# An antibody Fv against a HicA-family toxin

A lone glutamate stood out at this site, set among lysines, an arginine and hydrophobic side chains on a helix and its neighboring loops and strands. The target was a HicA-family addiction module toxin from Candidatus Atribacteria bacterium HGW-Atribacteria-1.

Target sequence: MSKYPIISGKRLIKALLKEGYIVYKGRRGKLGKGSHVSMKHPNNNRIITIVPNTSKDITKGLLATIRRQLNLSKEEFIKILSNS

Starting Fv: VH: EVKLHQSGAELVNPGASVKISCKAPGYAFEYSVMEWVKQRPGHGLEWIGEIYPLLGETNYNEKFKDKATFTADTSSNTAYMQLSSLTSDDSAVYYCAKDNFAYWGQGTTVTVSS VL: DIELTQSPSSMYASLGERVTITCKASQDVSGRLNWFQQKPGKSPKTLIYHARNLLDGVPSRFSGSGSGQDYSLIISSLEFEDMGIYYCLQSHGKPWTFGGGTKLELK

Backbone model:
Amino acid sequence: MSKYPIISGKRLIKALLKEGYIVYKGRRGKLGKGSHVSMKHPNNNRIITIVPNTSKDITKGLLATIRRQLNLSKEEFIKILSNS
Amino acid sequence: EVKLHQSGAELVNPGASVKISCKAPGYAFEYSVMEWVKQRPGHGLEWIGEIYPLLGETNYNEKFKDKATFTADTSSNTAYMQLSSLTSDDSAVYYCAKDNFAYWGQGTTVTVSS
Amino acid sequence: DIELTQSPSSMYASLGERVTITCKASQDVSGRLNWFQQKPGKSPKTLIYHARNLLDGVPSRFSGSGSGQDYSLIISSLEFEDMGIYYCLQSHGKPWTFGGGTKLELK
């Protein structure tokens, strides 16, 4: 069973940017404002997630939620995170 | 569609430095990846490196780590590349690109007189 | 560094022809292979992201395929505006590297 790495919200945003996900203006009408950032797959608007814009570590449960929202296997997601 | 605007052409002496700007209009600049690419006639394209404004982090191609320095100014939505100790080998067209090359600047021609 | 070998280095094709350009990586790049078009005097333009994902605004006659070390860009029916140089780029392992290019000319 693979373990999720310890990773901050800002590092997760960077890892997803490196993989090609993009930040977009969410339904709240604000981009990157406050505590959360909306991100999507560049070619599939239905693959979306919300990432905390924080220097604090993301809980394992939230990492699993983000992985599922991005339609990624655990192995794929861990590889993406390790490249942060 | 995002339009990237680069600073104008440069004619410089050997040993000098040049700083190329790349302005990316829009309010998502800090959540972008800014890439830099060199193109010389007959040599194709070379990746110089990238900057992530969110964390201020840079990644350089080892070939260019002593040549190029990246900075970014989120208040002006502008990325910069400084090229130092210029030689004739640095004469090229330099491009910026945004978000894993989804958007490209128009290019900046640097000519080092010899 | 991961080397990318494009084939052919140049080619001639007729309007309406199916064109295939290949890019072979020196190691597995796990689908992180991108395709660009550059017309004379212009900056590069991205066509395909990560092997097969067509960017918005790119004509549907363009497609990409491949996995592992072997990738292809396909133009199903060549049009006049498709002339130019095509490059592949791997974004799997740093430094990111480009292929040498394929010049596409009308017959």

All structures and binding outcomes here came from computation, and none was measured. HC and LC mark the antibody's heavy and light chains, each numbered sequentially. At the outset, HC CDR-H2 lay along the target helix from K10 to K18, and LC R32 paired with the glutamate, target E19. Each step made swaps in the template, meaning the best design up to that point.

## 1. HC Y52F + LC K94N

HC Y52, in CDR-H2, lay against target K14 and K18, while LC K94, in CDR-L3, held its positive charge near K18. Predicted binding by the variant surpassed that of the template, and both swaps were carried forward.

HC F52 contacted target K14 and L17, and LC N94 made no lasting contact. HC E50 gained salt bridges to target K14 and K18, and LC W96 settled against K18. Relief of charge repulsion may have helped, though neither swap was tested alone.

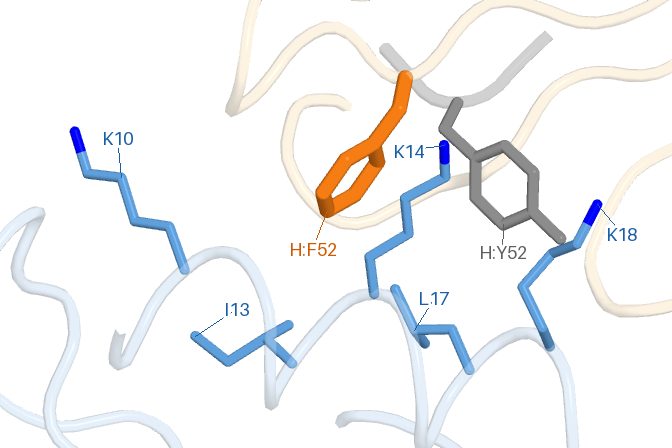
HC Y52F near target K14, L17 and K18, with the old side chain gray, the new one orange and target residues blue. Each close-up shows one of several predicted models, with close polar atoms joined by dashes; the description keeps to bonds found in a majority of the models.

## 2. HC Y31N + HC L55Q

HC Y31, in CDR-H1, rested on target I13, V23 and V37 and hydrogen-bonded to N53. HC L55, in CDR-H2, leaned on target K10 and R11. Honestly, the mutant looked like a big step backward in predicted binding, and the template stayed.

No reliable pose emerged. Both swaps traded nonpolar surface for an amide, so either could have undermined the packing.

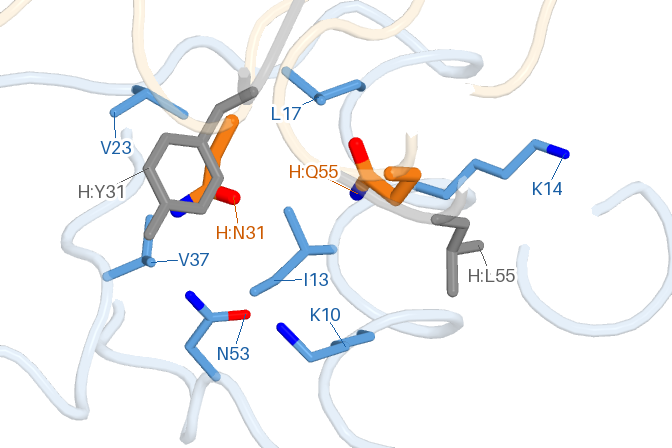
HC Y31N + HC L55Q, with target K10, I13, V23, V37 and N53.

## 3. HC N59D + LC L54V

HC N59, in CDR-H2, only grazed target K14, as LC L54, in CDR-L2, did target N43. Set against the template, the variant was predicted to be a roughly equivalent binder, and it was not kept.

HC D59 found no stable partner, and the bridge from HC E50 to target K14 lapsed. LC V54 hydrogen-bonded to target N43 through its backbone. Both positions seemed peripheral.

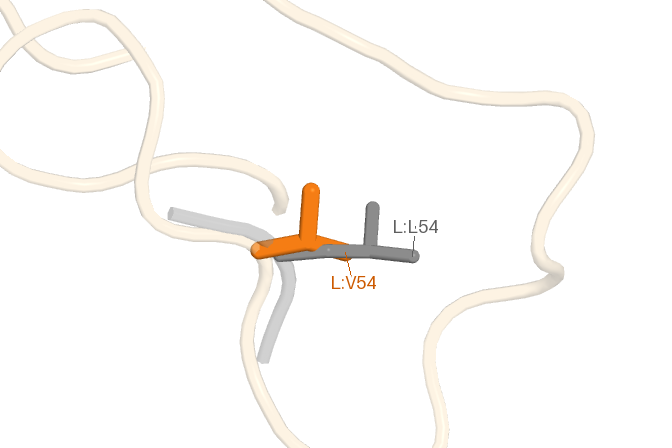
LC L54V, with no target residue near enough to be drawn.

## 4. HC V33E + HC L54K

HC V33, in CDR-H1, touched target L17, and HC L54, in CDR-H2, touched target K10 and I13. With these swaps, the complex was expected to form far less readily, so both were dropped.

The variant could not be placed with confidence. Charges beside target L17 and I13 would probably be costly to bury, and the new lysine may also have been repelled by K10.

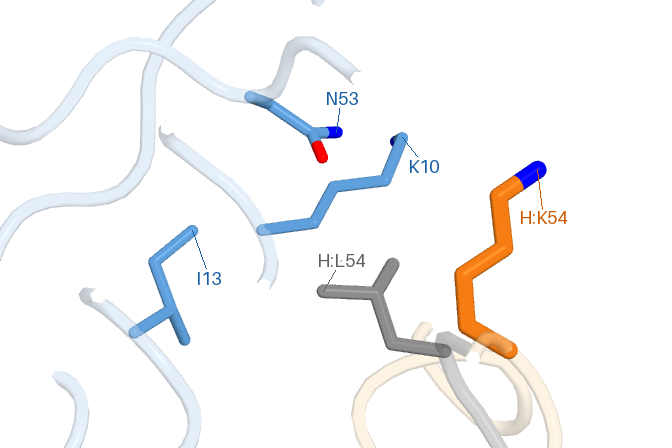
HC L54K, with target K10, I13 and N53.

## 5. HC L55V + LC S30P

HC L55 covered target K10 and R11, while LC S30, in CDR-L1, brushed target K79. Modelled binding by the variant trailed that of the template, which remained in place.

HC V55 reached only target K10, and HC L54 lost I13. LC P30 lay against target K79 and made a backbone hydrogen bond to it. The shorter valine plausibly cost more than the proline added.

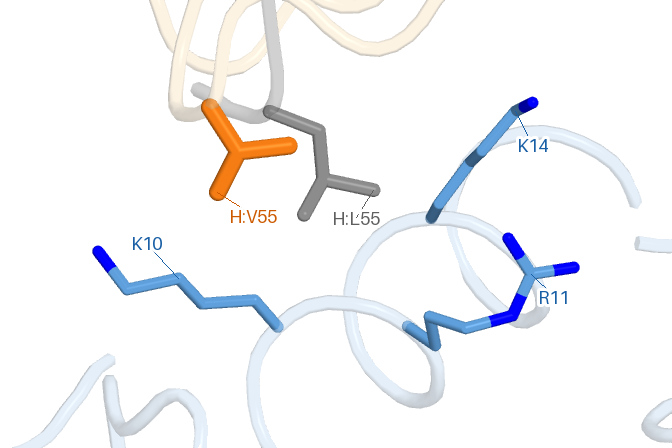
HC L55V, with target K10, R11 and K14.

## 6. HC L54I + LC H92Y

HC L54 sat against target K10 and I13, and LC H92, in CDR-L3, had no consistent contact. The mutant honestly looked like an improvement in computed binding, and it became the template.

HC I54 kept the same partners, while LC Y92 reached target K79. HC F52 shifted from target L17 to K18, HC L55 regained K14, and HC E50 lost its bridge to K14. The tyrosine's added packing was a possible cause, but it could not be separated from the isoleucine's effect.

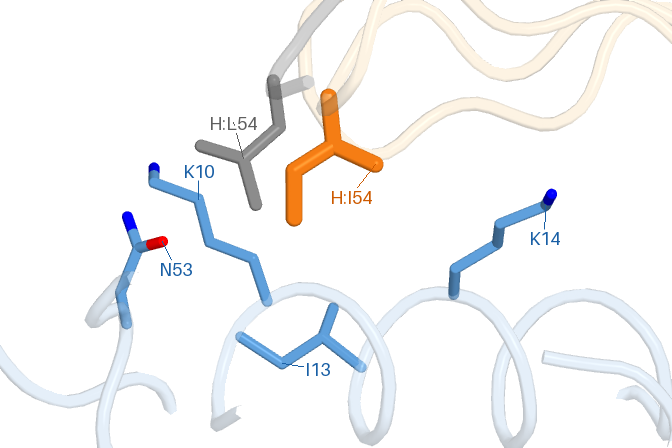
HC L54I, with target K10, I13, K14 and N53.

## 7. HC Y31F + HC N59S

HC Y31 lay on target V23 and V37 and hydrogen-bonded to N53. HC N59 just skimmed target K18. Against the template, the variant was a weaker binder in the prediction and was set aside.

HC F31 touched the same residues but could not make the hydrogen bond. HC S59 had no lasting contact, and HC N100 lost its bond to the target K18 backbone. The missing tyrosine hydroxyl was a reasonable suspect, although the serine might have contributed.

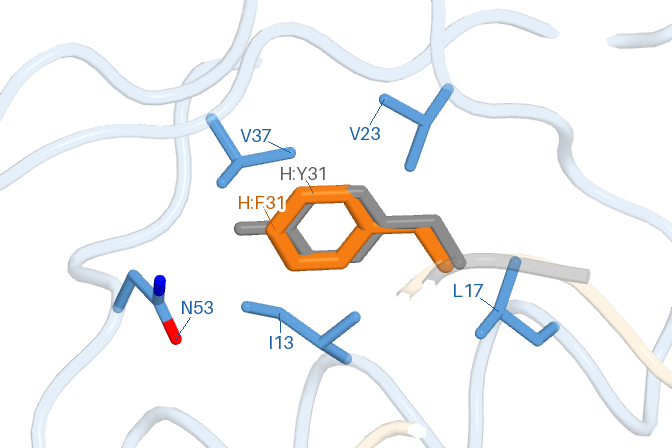
HC Y31F, with target I13, V23, V37 and N53.

## 8. LC L54S + LC L55F

In CDR-L2, the LC L54 backbone hydrogen-bonded to target N43, which LC L55 scarcely reached. After these swaps, the complex was predicted to form about as readily, and the template was unchanged.

LC S54 preserved the bond, and LC F55 remained marginal. A backbone bond needs no particular side chain, which probably explained the tolerance.

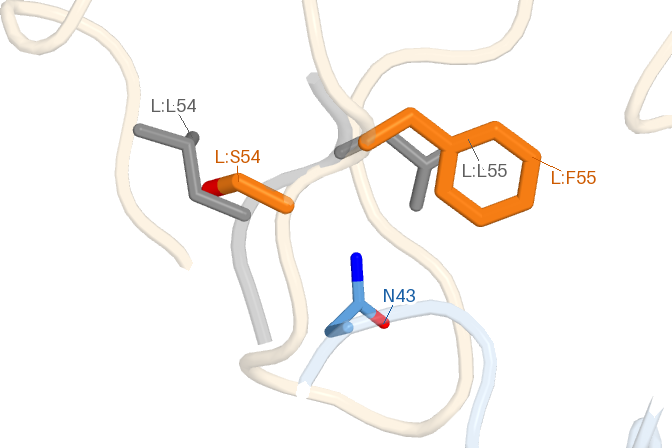
LC L54S + LC L55F, with target N43.

## 9. HC Y27K + HC E57R

HC Y27, in CDR-H1, rested against target K25. HC E57, in CDR-H2, formed salt bridges with target R11 and K14. Computed binding by the variant fell far behind that of the template, and neither swap was retained.

No dependable pose was found. Each swap put a positive charge opposite basic target residues, and the arginine also removed the partner for those bridges. Repulsion was the likely problem.

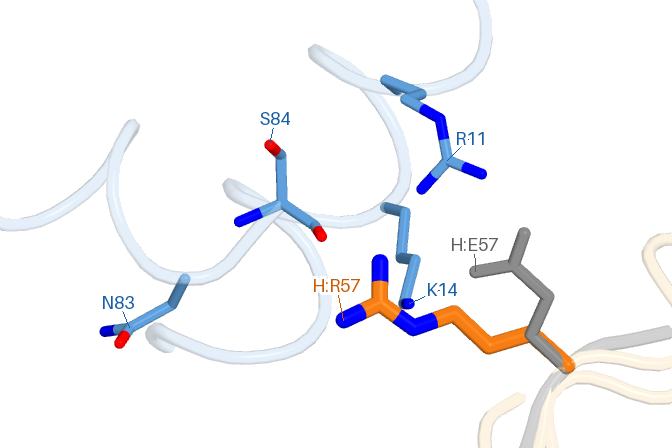
HC E57R with target R11, K14, N83 and S84, the variant laid onto the earlier design's pose.

## 10. HC L55A

HC L55 now spanned target K10, R11 and K14. In the model, this mutant frankly looked like a major setback for binding, so leucine stayed.

HC A55 hardly reached target K10. HC F52 moved from target K18 toward I13 and L17, and HC I54 lost I13. This single swap suggested that leucine's reach over the carbon stems of the basic residues mattered, in line with the valine and glutamine variants.

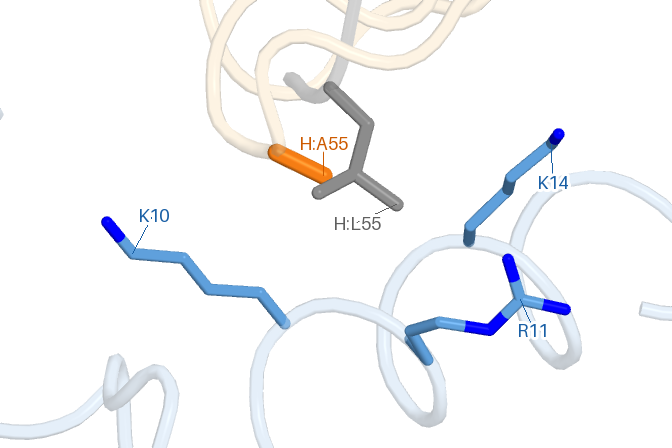
HC L55A, with target K10, R11 and K14.

## 11. HC N100R

HC N100, in CDR-H3, hydrogen-bonded to the backbone of target K18. Compared with the template, the variant was modelled as a binder of similar strength and was not adopted.

HC R100 only brushed target G20, and HC E50 lost its bridge to target K18. The contacts did not explain why these losses cost so little.

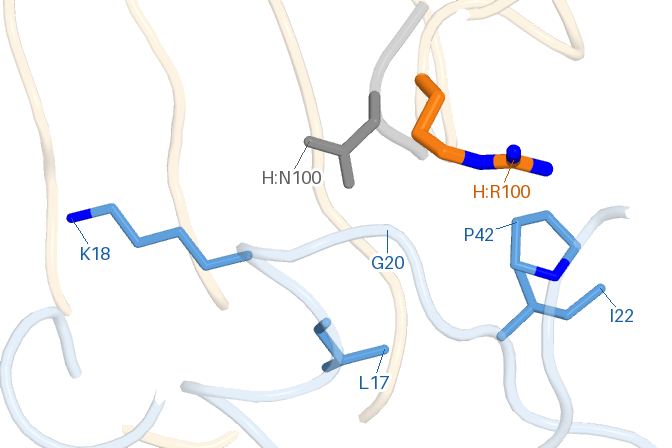
HC N100R, with target L17, K18, G20, I22 and P42.

## 12. LC Y49D + LC H50Y

LC Y49, a framework residue, lay on target G20 and P42 and hydrogen-bonded to the E19 backbone. LC H50, in CDR-L2, touched target E19. With both swaps, the complex was predicted to form much less readily, and the template held.

The Fv took a different pose, with LC D49 bridging to target R67 and R68, and LC Y50 against target N71, L72 and S73. An acid near target E19, or crowding by the new tyrosine, may have disfavored the original site.

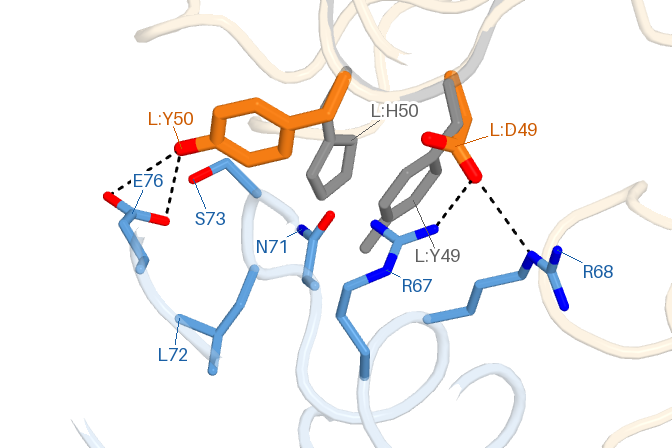
LC Y49D + LC H50Y with target R67, R68, N71, L72 and S73, the old binder laid onto the new pose.

## 13. HC F52Q

HC F52 lay against target K14 and K18. Predicted binding by the variant trailed that of the template by a wide margin, so phenylalanine remained.

The model gave no trustworthy pose. Tyrosine and phenylalanine had both supported the complex, suggesting that these lysine stems needed a broad ring that a flexible amide could not replace.

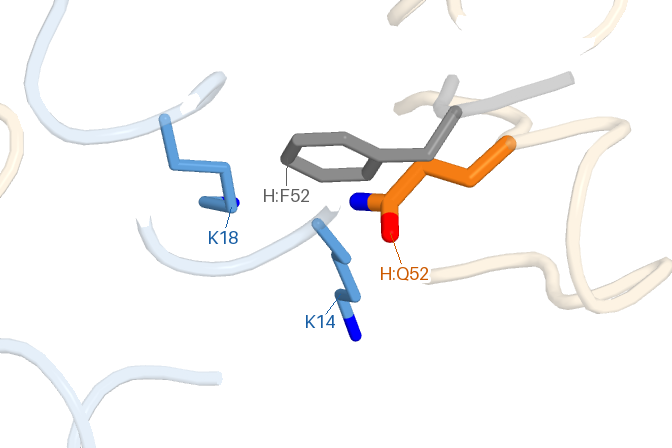
HC F52Q, with target K14 and K18.

## 14. LC Y49R

LC Y49 still contacted target G20, P42 and the E19 backbone. Honestly, the mutant looked like a gain in predicted binding, and it took over as the template.

LC R49 kept only the contact with target P42, while HC N100 gained a hydrogen bond to the target G20 backbone. A positive charge may have suited the neighborhood of target E19, but no salt bridge from the new arginine appeared, so the reason stayed uncertain.

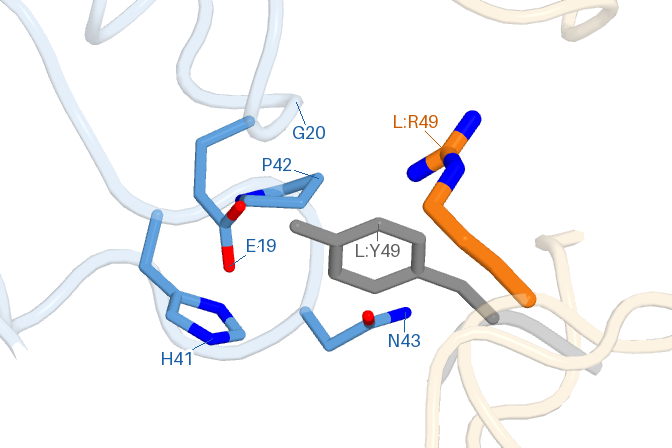
LC Y49R, with target E19, G20, H41, P42 and N43.

## 15. HC I54F + LC L55K

HC I54 touched target K10 and I13, whereas LC L55 had no persistent contact. Set against the template, the variant was predicted to be a stronger binder, and both swaps were kept.

HC F54 spread over target I13, K14 and L17. HC F52 regained target L17, and HC L55 lost R11. LC K55 made no stable contact, so fuller coverage of the hydrophobic patch was the likelier explanation, though the ring was never tested alone.

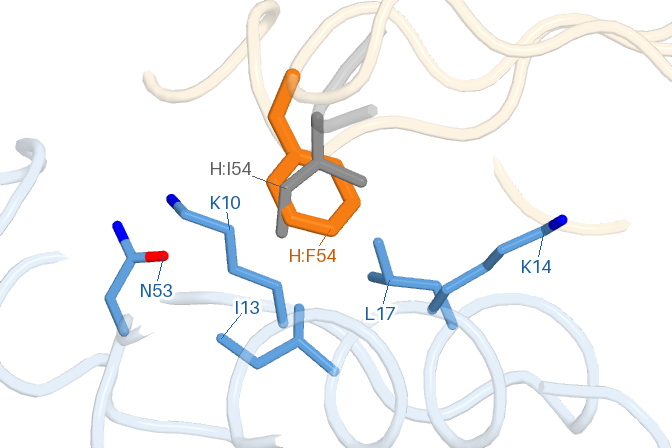
HC I54F, with target K10, I13, K14, L17 and N53.

## The resulting design

The step 15 variant was the best overall, with a confidently modelled interface and predicted binding far above that of the start. It carried HC Y52F + HC L54F + LC Y49R + LC L55K + LC H92Y + LC K94N.

Final Fv: VH: EVKLHQSGAELVNPGASVKISCKAPGYAFEYSVMEWVKQRPGHGLEWIGEIFPFLGETNYNEKFKDKATFTADTSSNTAYMQLSSLTSDDSAVYYCAKDNFAYWGQGTTVTVSS VL: DIELTQSPSSMYASLGERVTITCKASQDVSGRLNWFQQKPGKSPKTLIRHARNLKDGVPSRFSGSGSGQDYSLIISSLEFEDMGIYYCLQSYGNPWTFGGGTKLELK

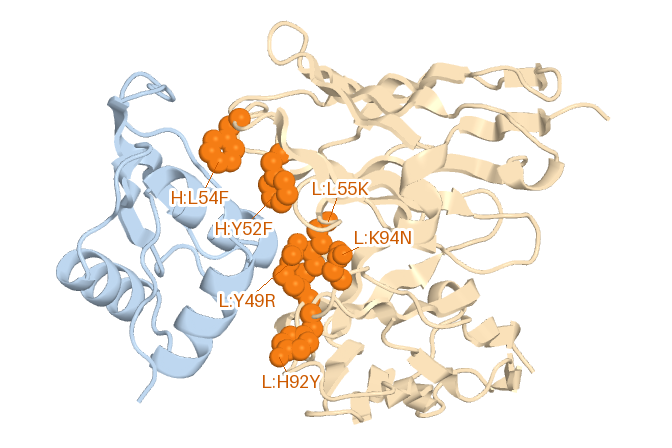
The whole final complex, with the target pale blue, the binder pale orange and side chains that differ from the start as orange spheres.

## What this target wanted

The predictions favored nonpolar cover for target I13, L17 and the stems of the helix lysines: aromatic rings at HC 52 and 54, leucine at HC 55 and valine at HC 33. Tyrosine suited HC 31, where it could cover target V23 and V37 while bonding to N53.

Around that core, the favored design matched charges. HC E57 paired with target R11 and K14, HC E50 with target K18, and LC R32 with target E19. Arginine was preferred at LC 49, and a neutral LC 94 accompanied a predicted gain. LC 54, LC 55 and HC 100 appeared tolerant.

The predictions argued against shortening HC L55 or making HC 52 an amide. Less certainly, because those swaps came in pairs, they also disfavored losing the HC Y31 hydroxyl, burying charges at HC 33 or 54, placing an acid at LC 49, and aiming positive charges at target R11, K14 or K25.